# Tuning a nanobody against an E. coli acetyltransferase

The target is an acetyltransferase from Escherichia coli, possibly a single domain of it: MCIKKKLKLIKRYGLYGGLRLLKDIFLTKFLFCSNVRIIRFPCYIRKDGSVSFGKGFTSGVGLRVDAFMDAVVSIGENVQINDYVHIAAINNVIIGRDTLIASKVFISDHNHGIFSKADIHSSPTIIPSSRPLESAPVYIGERVWIGENVTILPGACIG

The starting nanobody, numbered sequentially along its chain: EVQLQESGGGLVQAGGSLRLSCAASGSISKYDRLGWYRQAPGKQREVVAVINNLDIAGYVDSVKGRFTISRDNAKNTVYLQMNSLKPEDTAVYYCNVRLPYNIDGREWGKGTLVTVSS

Structure prediction before any mutation:
């Protein structure tokens, strides 16, 4: 990195912000494969199942990905996720390449209870954590832009 | 409820290819997730690839770019094309289907052995 690039980064981020950026680049390279561009820390990835990030993936701070059981979370190339995005999966969540996800988006492929059958649904007197799980895949297409504070529910197909 | 039968396993040299098939006894179009799993000796069964009811596929990192899952609803068959095979791909491969309204509504095949020699 030449002197002009270093000066531009300091001007853009400040000295403390520049040091934080370097830390995140180092941690990304140390903890993830070289395909990931940068994950800003802290991040919280729990993968009983599978989580894959495409080449050039970038995240803001506070990324949380929960891939429970045998879930598959597959994130395409050059996807950009902003701050405090949460992905929770028991089935699969697939995000196409070049998609942009703004801050505070929540993506879930499951809920507690059965809401899709006319003859079967959870009683409101049942404790939420004891209700049976229902899931449907979530697909977010290529080159999609998802705005801040959006909630994406099971079975969503966007793009 | 449906019965699944895998085929296409066998012995192959490293760098080679195999195509696995999973024939279902009934319609596969009602399942929201079809998948291939594998179990290597001494290890737990792990997911390899999934395909949803929109034909959108997801892969684990260890096979991404080498394996391709597909399905043919007319033949009630799920496929796994395995290219650039490595000795660490040696495992019994299982197909699996899942119903959208019943997380316990899973059916497993009996498995087919894939051995990749160095």
């Amino acid at each position: 990195m030449c002197i002009k690039k270093k000066l531009k980064l300091i001007k853009r981020y400040g000295l403390y912000g520049g040091l934080r950026l370097l830390k995140d680049i180092f941690l990304t390279k140390f903890l993830f494969c070289s395909n990931v561009r940068i994950i800003r820390f802290p991040c919280y990835i729990r993968k009983d199942g599978s989580v894959s990030f495409g080449k050039g993936f970038t995240s803001g701070v506070g990324l949380r990905v929960d891939a429970f059981m045998d879930a598959v979370v597959s994130i395409g190339e050059n996807v950009q996720i902003n701050d405090y995005v949460h992905i929770a999966a028991i089935n699969n969540v697939i995000i196409g390449r070049d998609t942009l996800i703004a801050s505070k988006v929540f993506i879930s492929d499951h809920n507690h209870g059965i809401f899709s059958k006319a003859d079967i649904h959870s009683s409101p007197t049942i404790i939420p954590s004891s209700r049976p799980l229902e899931s449907a895949p979530v697909y977010i297409g290529e080159r999609v832009w998802i705005g801040e504070n959006v909630t994406i529910l099971p079975g969503a197909c966007i793009g | 409820e449906v019965q699944l039968q895998e085929s296409g396993g066998g012995l192959v040299q490293a760098g080679g290819s195999l195509r696995l098939s999973c024939a279902a006894s009934g319609s596969i179009s009602k399942y929201d997730r079809l998948g291939w799993y594998r179990q290597a000796p001494g290890k737990q069964r792990e997911v390899v690839a999934v395909i949803n009811n929109l034909d959108i596929a997801g892969y684990v990192d260890s096979v991404k770019g080498r394996f391709t899952i597909s399905r043919d609803n007319a033949k009630n068959t799920v496929y796994l094309q395995m290219n650039s095979l490595k000795p660490e791909d040696t495992a019994v491969y299982y197909c699996n289907v899942r119903l959208p309204y019943n997380i316990d509504g899973r059916e497993w095949g009996k498995g087919t052995l894939v051995t990749v020699s160095s």

All structures and binding outcomes here are computed, not measured.

## 1. R98I

The nanobody's R98, in CDR3, forms a salt bridge with target D70 and a hydrogen bond to the target's I90 backbone. If we introduce R98I, we see looser predicted binding. Isoleucine keeps no lasting contact, probably because a short hydrocarbon chain can replace neither polar interaction. The starting sequence remains the working design.

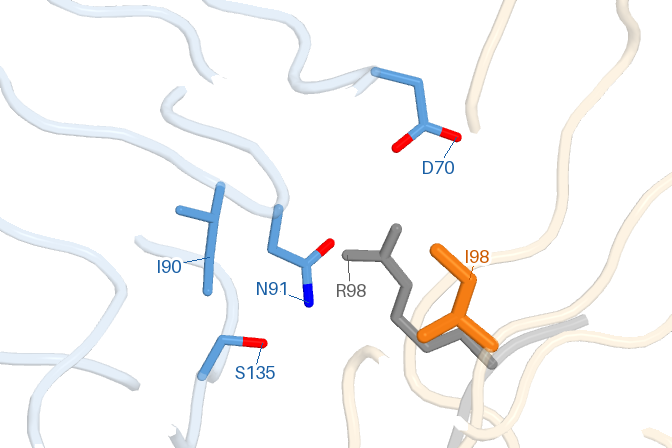
R98I, with the old side chain gray, the new one orange, and target D70, I90, N91 and S135 blue. Only one of the repeated predictions is pictured each time, with dashes for its possible hydrogen bonds; some don't hold up in repeat predictions, and the text doesn't count them.

## 2. G58A and I103P

G58 in CDR2 only grazes target V72, S74 and I94, while I103 in CDR3 rests against target M69, I90 and L133. For the G58A/I103P mutant, the interface is predicted to bind better.

A58 now sits against target I94, P103 meets target P132, and the nanobody's R98 gains contact with target N91. The added methyl may fill a small gap and proline may stiffen the loop, but neither change can be credited alone. Both enter the working design.

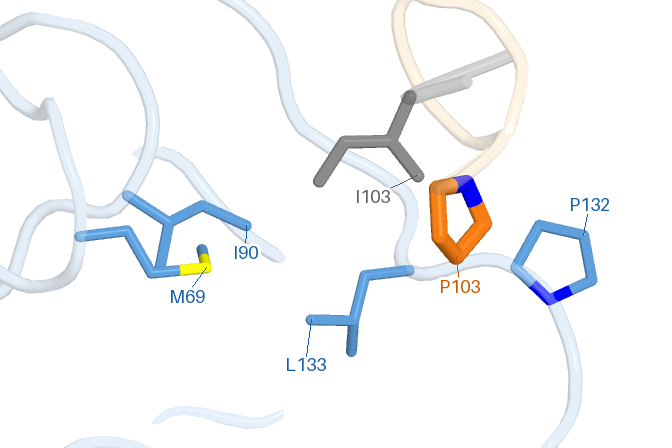
I103P beside target M69, I90, P132 and L133.

## 3. A58F and Y101R

A58 touches target I94, and Y101 in CDR3 lies against target E134. Together, A58F and Y101R make predicted binding much weaker.

F58 lies across target S52, V72 and S74, and R101 adds a salt bridge to target E134. Elsewhere, however, the nanobody's Y37 loses its hydrogen bond to target D70, and its D32 and R33 lose packing against target P137 and N91, respectively. The new contacts seem to cost more valuable ones, and we keep neither change.

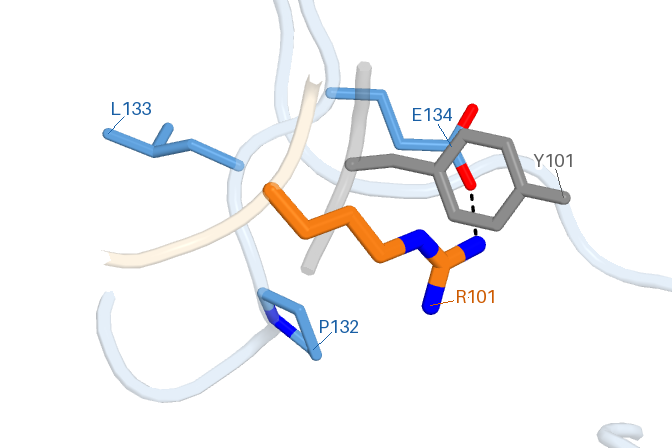
Y101R beside target P132, L133 and E134.

## 4. N102M

N102 in CDR3 just brushes target P132 and L133. With N102M, predicted binding holds about steady. Methionine reaches target K117, while the nanobody's N52 and L54 part from target P137 and C157. The gain and losses may cancel, and N102 stays.

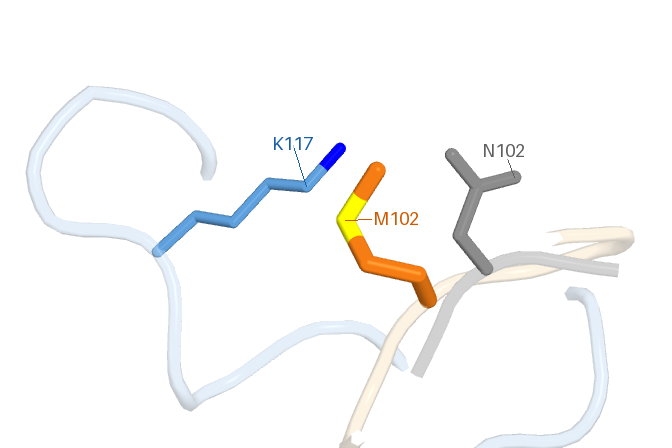
N102M near target K117, with the earlier binder superimposed on the new pose.

## 5. R98E

R98 pairs with target D70, bonds to the I90 backbone and leans on N91. The R98E mutant is predicted to bind far worse. It has no reliable placement on the target, so its contacts cannot be read. Glutamate would put a negative charge beside target D70, likely turning attraction into repulsion.

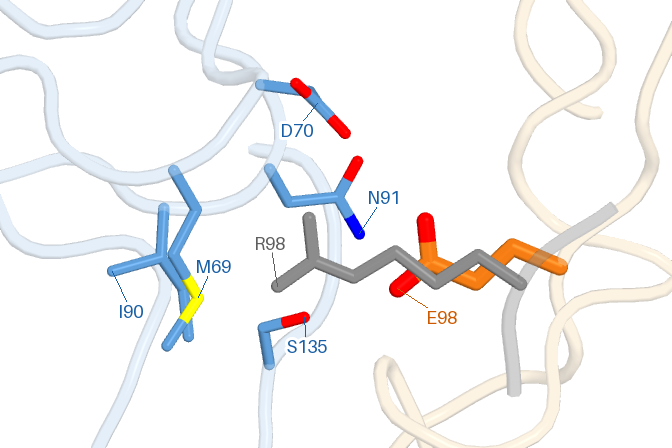
R98E among target M69, D70, I90 and N91.

## 6. R33N

R33 in CDR1 also forms a salt bridge with target D70, and hydrogen-bonds to the backbones of D70 and N91. R33N makes modelled binding much weaker.

Asparagine bonds to target N91 and N92 and touches P137, but the nanobody shifts. Its V50 and A58 now meet target Y139, and its Y37 leaves target D70 altogether. Arginine's reach and charge probably help hold the whole binder in register, so R33 stays.

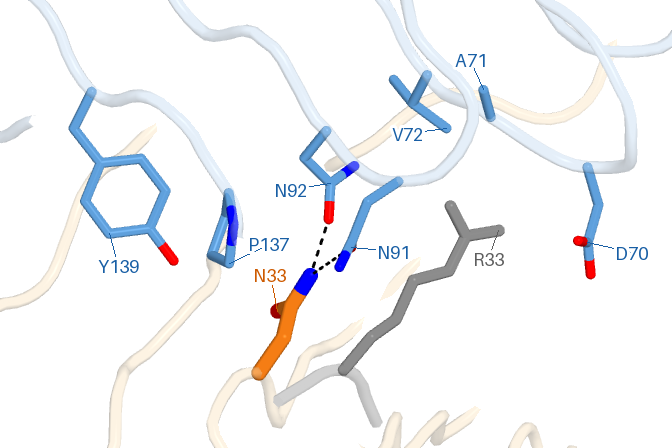
R33N with target D70, N91, N92, P137 and Y139.

## 7. R33H and A58T

R33 engages target D70 and N91, and A58 contacts target I94. If we introduce R33H and A58T, we expect far looser binding. No convincing complex emerges. Histidine is shorter than arginine and mostly neutral, so it probably cannot maintain the salt bridge, though the branched threonine may also contribute.

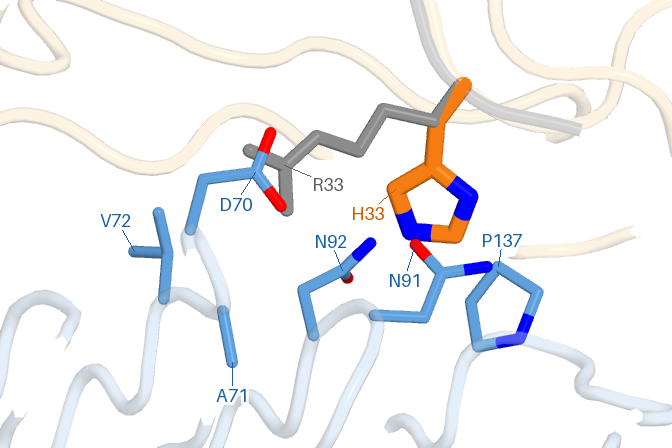
R33H superimposed on the working design's pose, near target D70, N91 and N92.

## 8. D32W and L54Y

D32 in CDR1 hydrogen-bonds to target N91 and touches P137, while L54 in CDR2 rests on target C157. For the D32W/L54Y mutant, the modelled interface binds worse.

W32 covers target A136 and P137 but gives up the hydrogen bond. Y54 keeps target C157 and adds a bond to the G155 backbone, while the nanobody's R98 loses contact with target N91. The losses around N91 may outweigh the gains, and both changes are dropped.

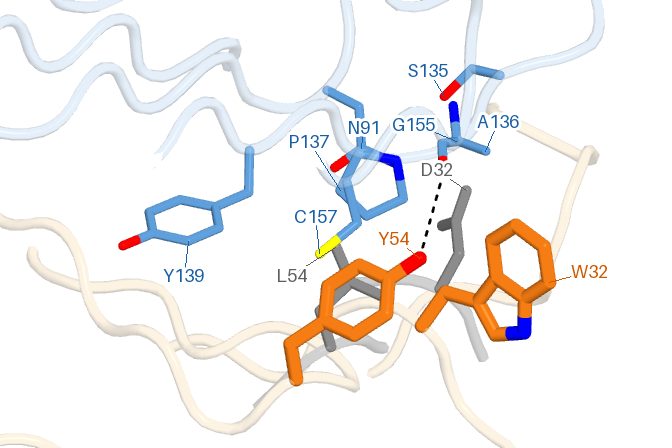
D32W and L54Y with target N91, A136, P137, G155 and C157.

## 9. D32W and V50Y

D32 contacts target N91 and P137, and V50 in CDR2 sits against target V72. Pairing D32W with V50Y makes predicted binding much weaker. The nanobody's position becomes uncertain. Since W32 still allowed a defined complex in the previous mutant, crowding by Y50 is a reasonable suspect, although that change is not tested alone.

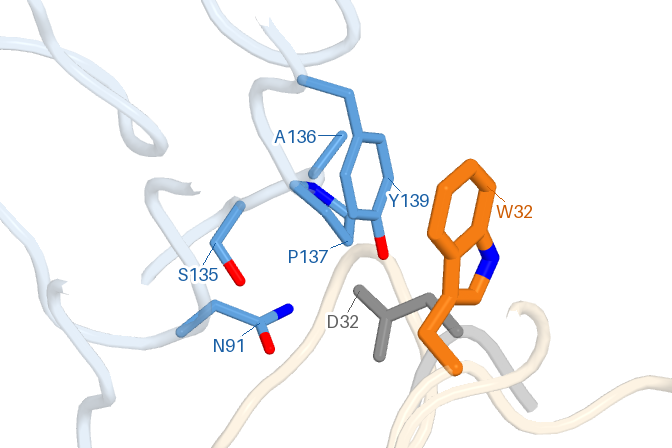
D32W beside target N91, A136 and P137.

## 10. N102L

N102 has only glancing contact with target P132 and L133. If we introduce N102L, we see essentially steady binding in the prediction. Leucine finds no consistent partner. Together with the methionine result, this suggests that the side chain here matters little, and the working design keeps N102.

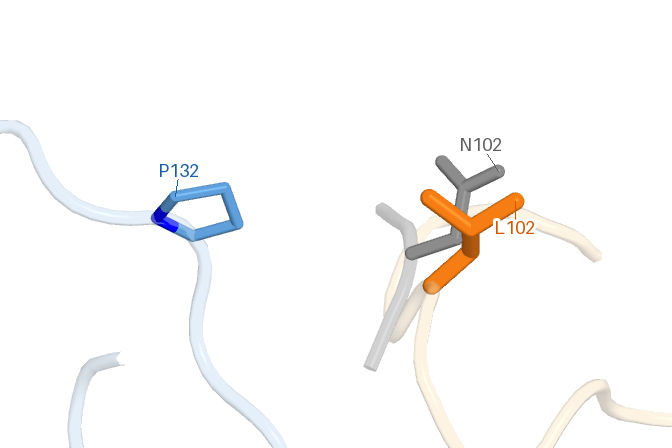
N102L near target P132.

## 11. N52W and N53V

In CDR2, N52 touches target P137, while N53 has no regular contact with the target. The N52W/N53V mutant is expected to bind far worse.

Tryptophan spreads over target N92, I94, P137 and Y139, and V53 stays clear. Meanwhile, the nanobody's R33 and L54 lose their packing against target N91 and C157. The large ring may wedge neighbouring contacts apart, or the β-branched valine may strain the loop.

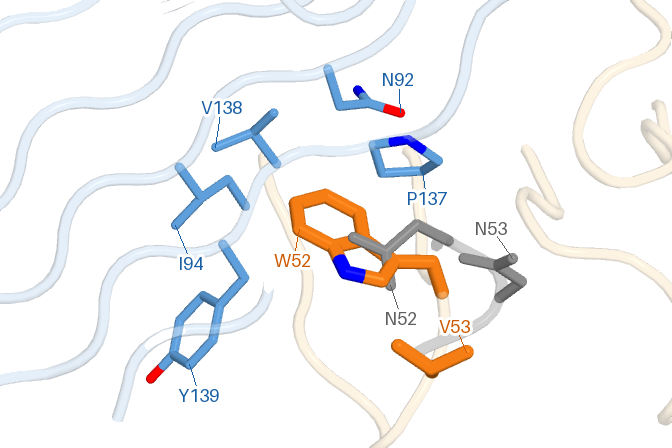
N52W and N53V with target N92, I94, P137 and Y139.

## 12. V50L and N52I

V50 and N52 rest against target V72 and P137, respectively. V50L with N52I makes computed binding much weaker. There is no trustworthy arrangement to inspect. One possibility is that this part of CDR2 fits too closely to accept differently shaped side chains, even hydrophobic ones facing hydrophobic partners.

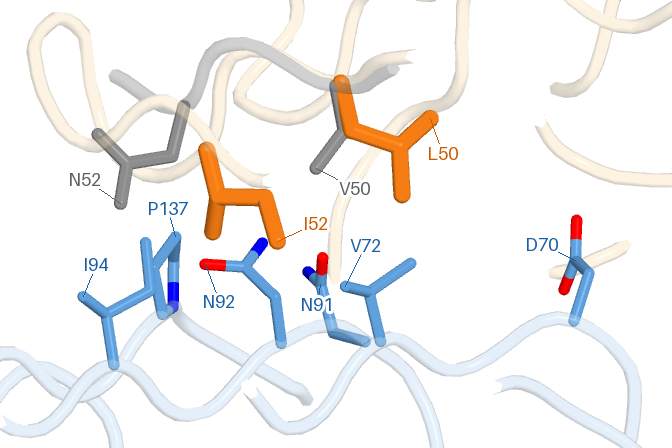
V50L and N52I superimposed on the working design's pose, near target V72, N92, I94 and P137.

## 13. A58R and Y101H

A58 meets target I94, and Y101 meets target E134. With A58R and Y101H, the prediction is far looser binding. The complex is too uncertain to assign contacts. A long, charged arginine plausibly suits the spot beside target I94 poorly, but both mutants with a bulky residue at 58 also replace Y101, so either position could be responsible.

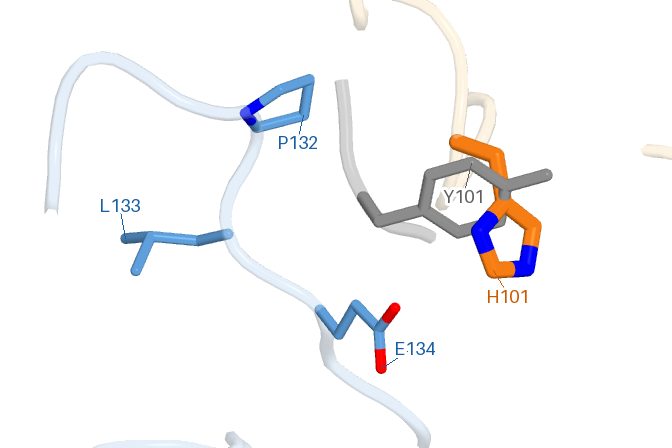
Y101H superimposed on the working design's pose, beside target P132, L133 and E134.

## 14. R98W and P100N

R98 engages target D70, I90 and N91, while its CDR3 neighbour P100 skims target S135. For the R98W/P100N mutant, the interface is predicted to bind far worse. No clear binding orientation remains. Tryptophan cannot supply the salt bridge, a likely problem with isoleucine and glutamate too, and removing proline may also slacken the loop.

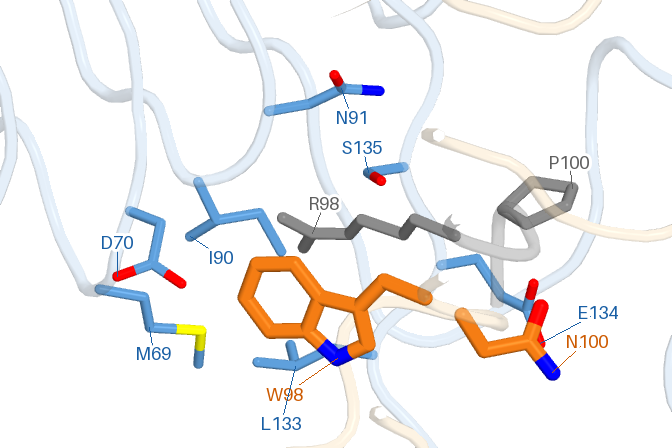
R98W and P100N with target D70, I90, N91 and S135.

## 15. N53G

N53 sits in CDR2 without a steady partner on the target. N53G makes predicted binding much stronger.

Glycine has no partner either, and the nanobody's N52 and Y101 stop touching target P137 and E134, so these contacts do not explain the gain. Glycine tolerates backbone angles that are costly for other residues, which might let the loop relax. N53G joins the working design.

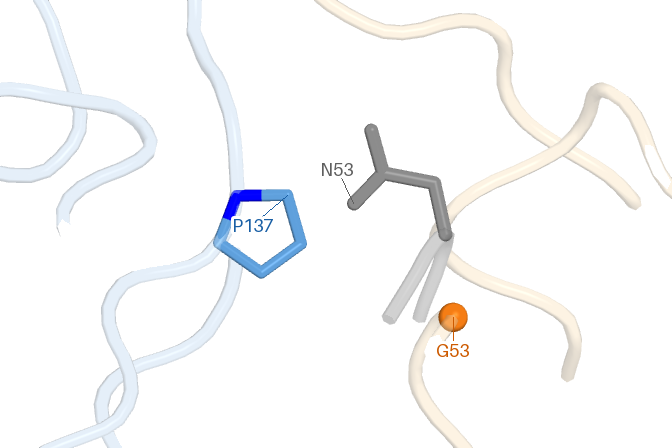
N53G with target P137.

## 16. R33Y and R98L

R33 and R98 both form salt bridges with target D70, touch N91 and bond to the nearby target backbone. If we introduce R33Y and R98L, we expect far looser binding. The nanobody can no longer be placed with confidence, probably because two of the positive charges around target D70 are gone. Both arginines stay.

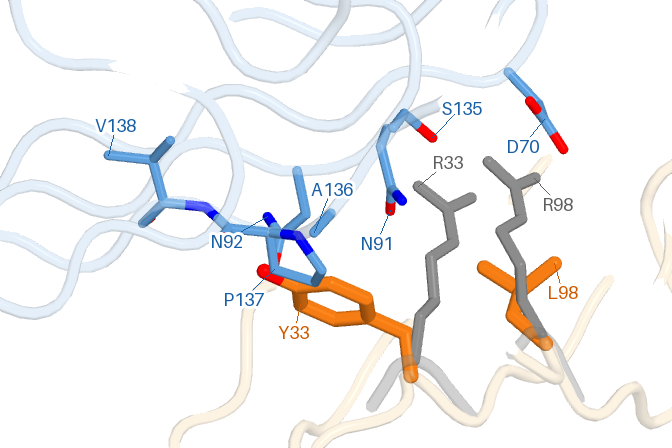
R33Y and R98L superimposed on the working design's pose, near target D70, N91, S135 and P137.

## What this target wants from a binder

The best design carries N53G, G58A and I103P, and is predicted to bind far better than the start: EVQLQESGGGLVQAGGSLRLSCAASGSISKYDRLGWYRQAPGKQREVVAVINGLDIAAYVDSVKGRFTISRDNAKNTVYLQMNSLKPEDTAVYYCNVRLPYNPDGREWGKGTLVTVSS

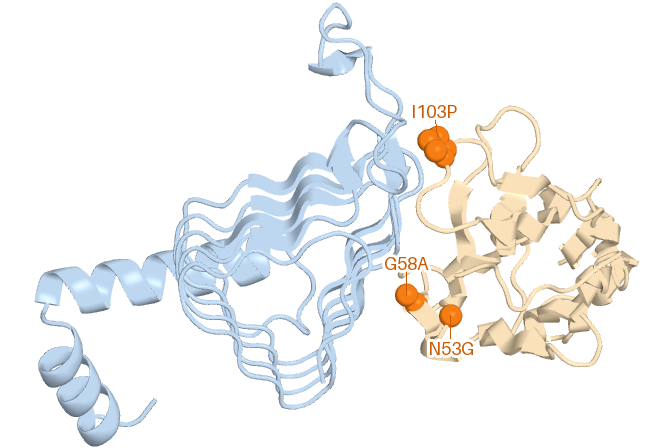
The final complex, with the target pale blue, the binder pale orange and the changed side chains as orange spheres.

Above all, the predictions favor long, positively charged hydrogen-bond donors around target D70. The nanobody's R33, R98 and R106 all form salt bridges with it, and framework Y37 adds a hydrogen bond. Every mutant that replaces R33 or R98 weakens predicted binding.

They also favor modest aliphatic side chains on the target's hydrophobic strands. The nanobody's V47 and V50 meet target V72, while its L54, I56 and A58 cover target I94 and Y139 between them. Framework K64 adds a hydrogen bond to target S52.

In the nanobody's loops, glycine is favored at 53 despite making no steady contact, and proline at 103 is favored in combination with A58. Y101 ends up against target A136 and P154, with hydrogen bonds to the S135 and P154 backbones, while position 102 tolerates both replacements tried.

The predictions argue against removing positive charge near target D70 and, less certainly because those changes came in pairs, against added bulk at nanobody positions 32, 50, 52 and 58. Several larger side chains gain contacts of their own while the predicted binding of the whole design falls.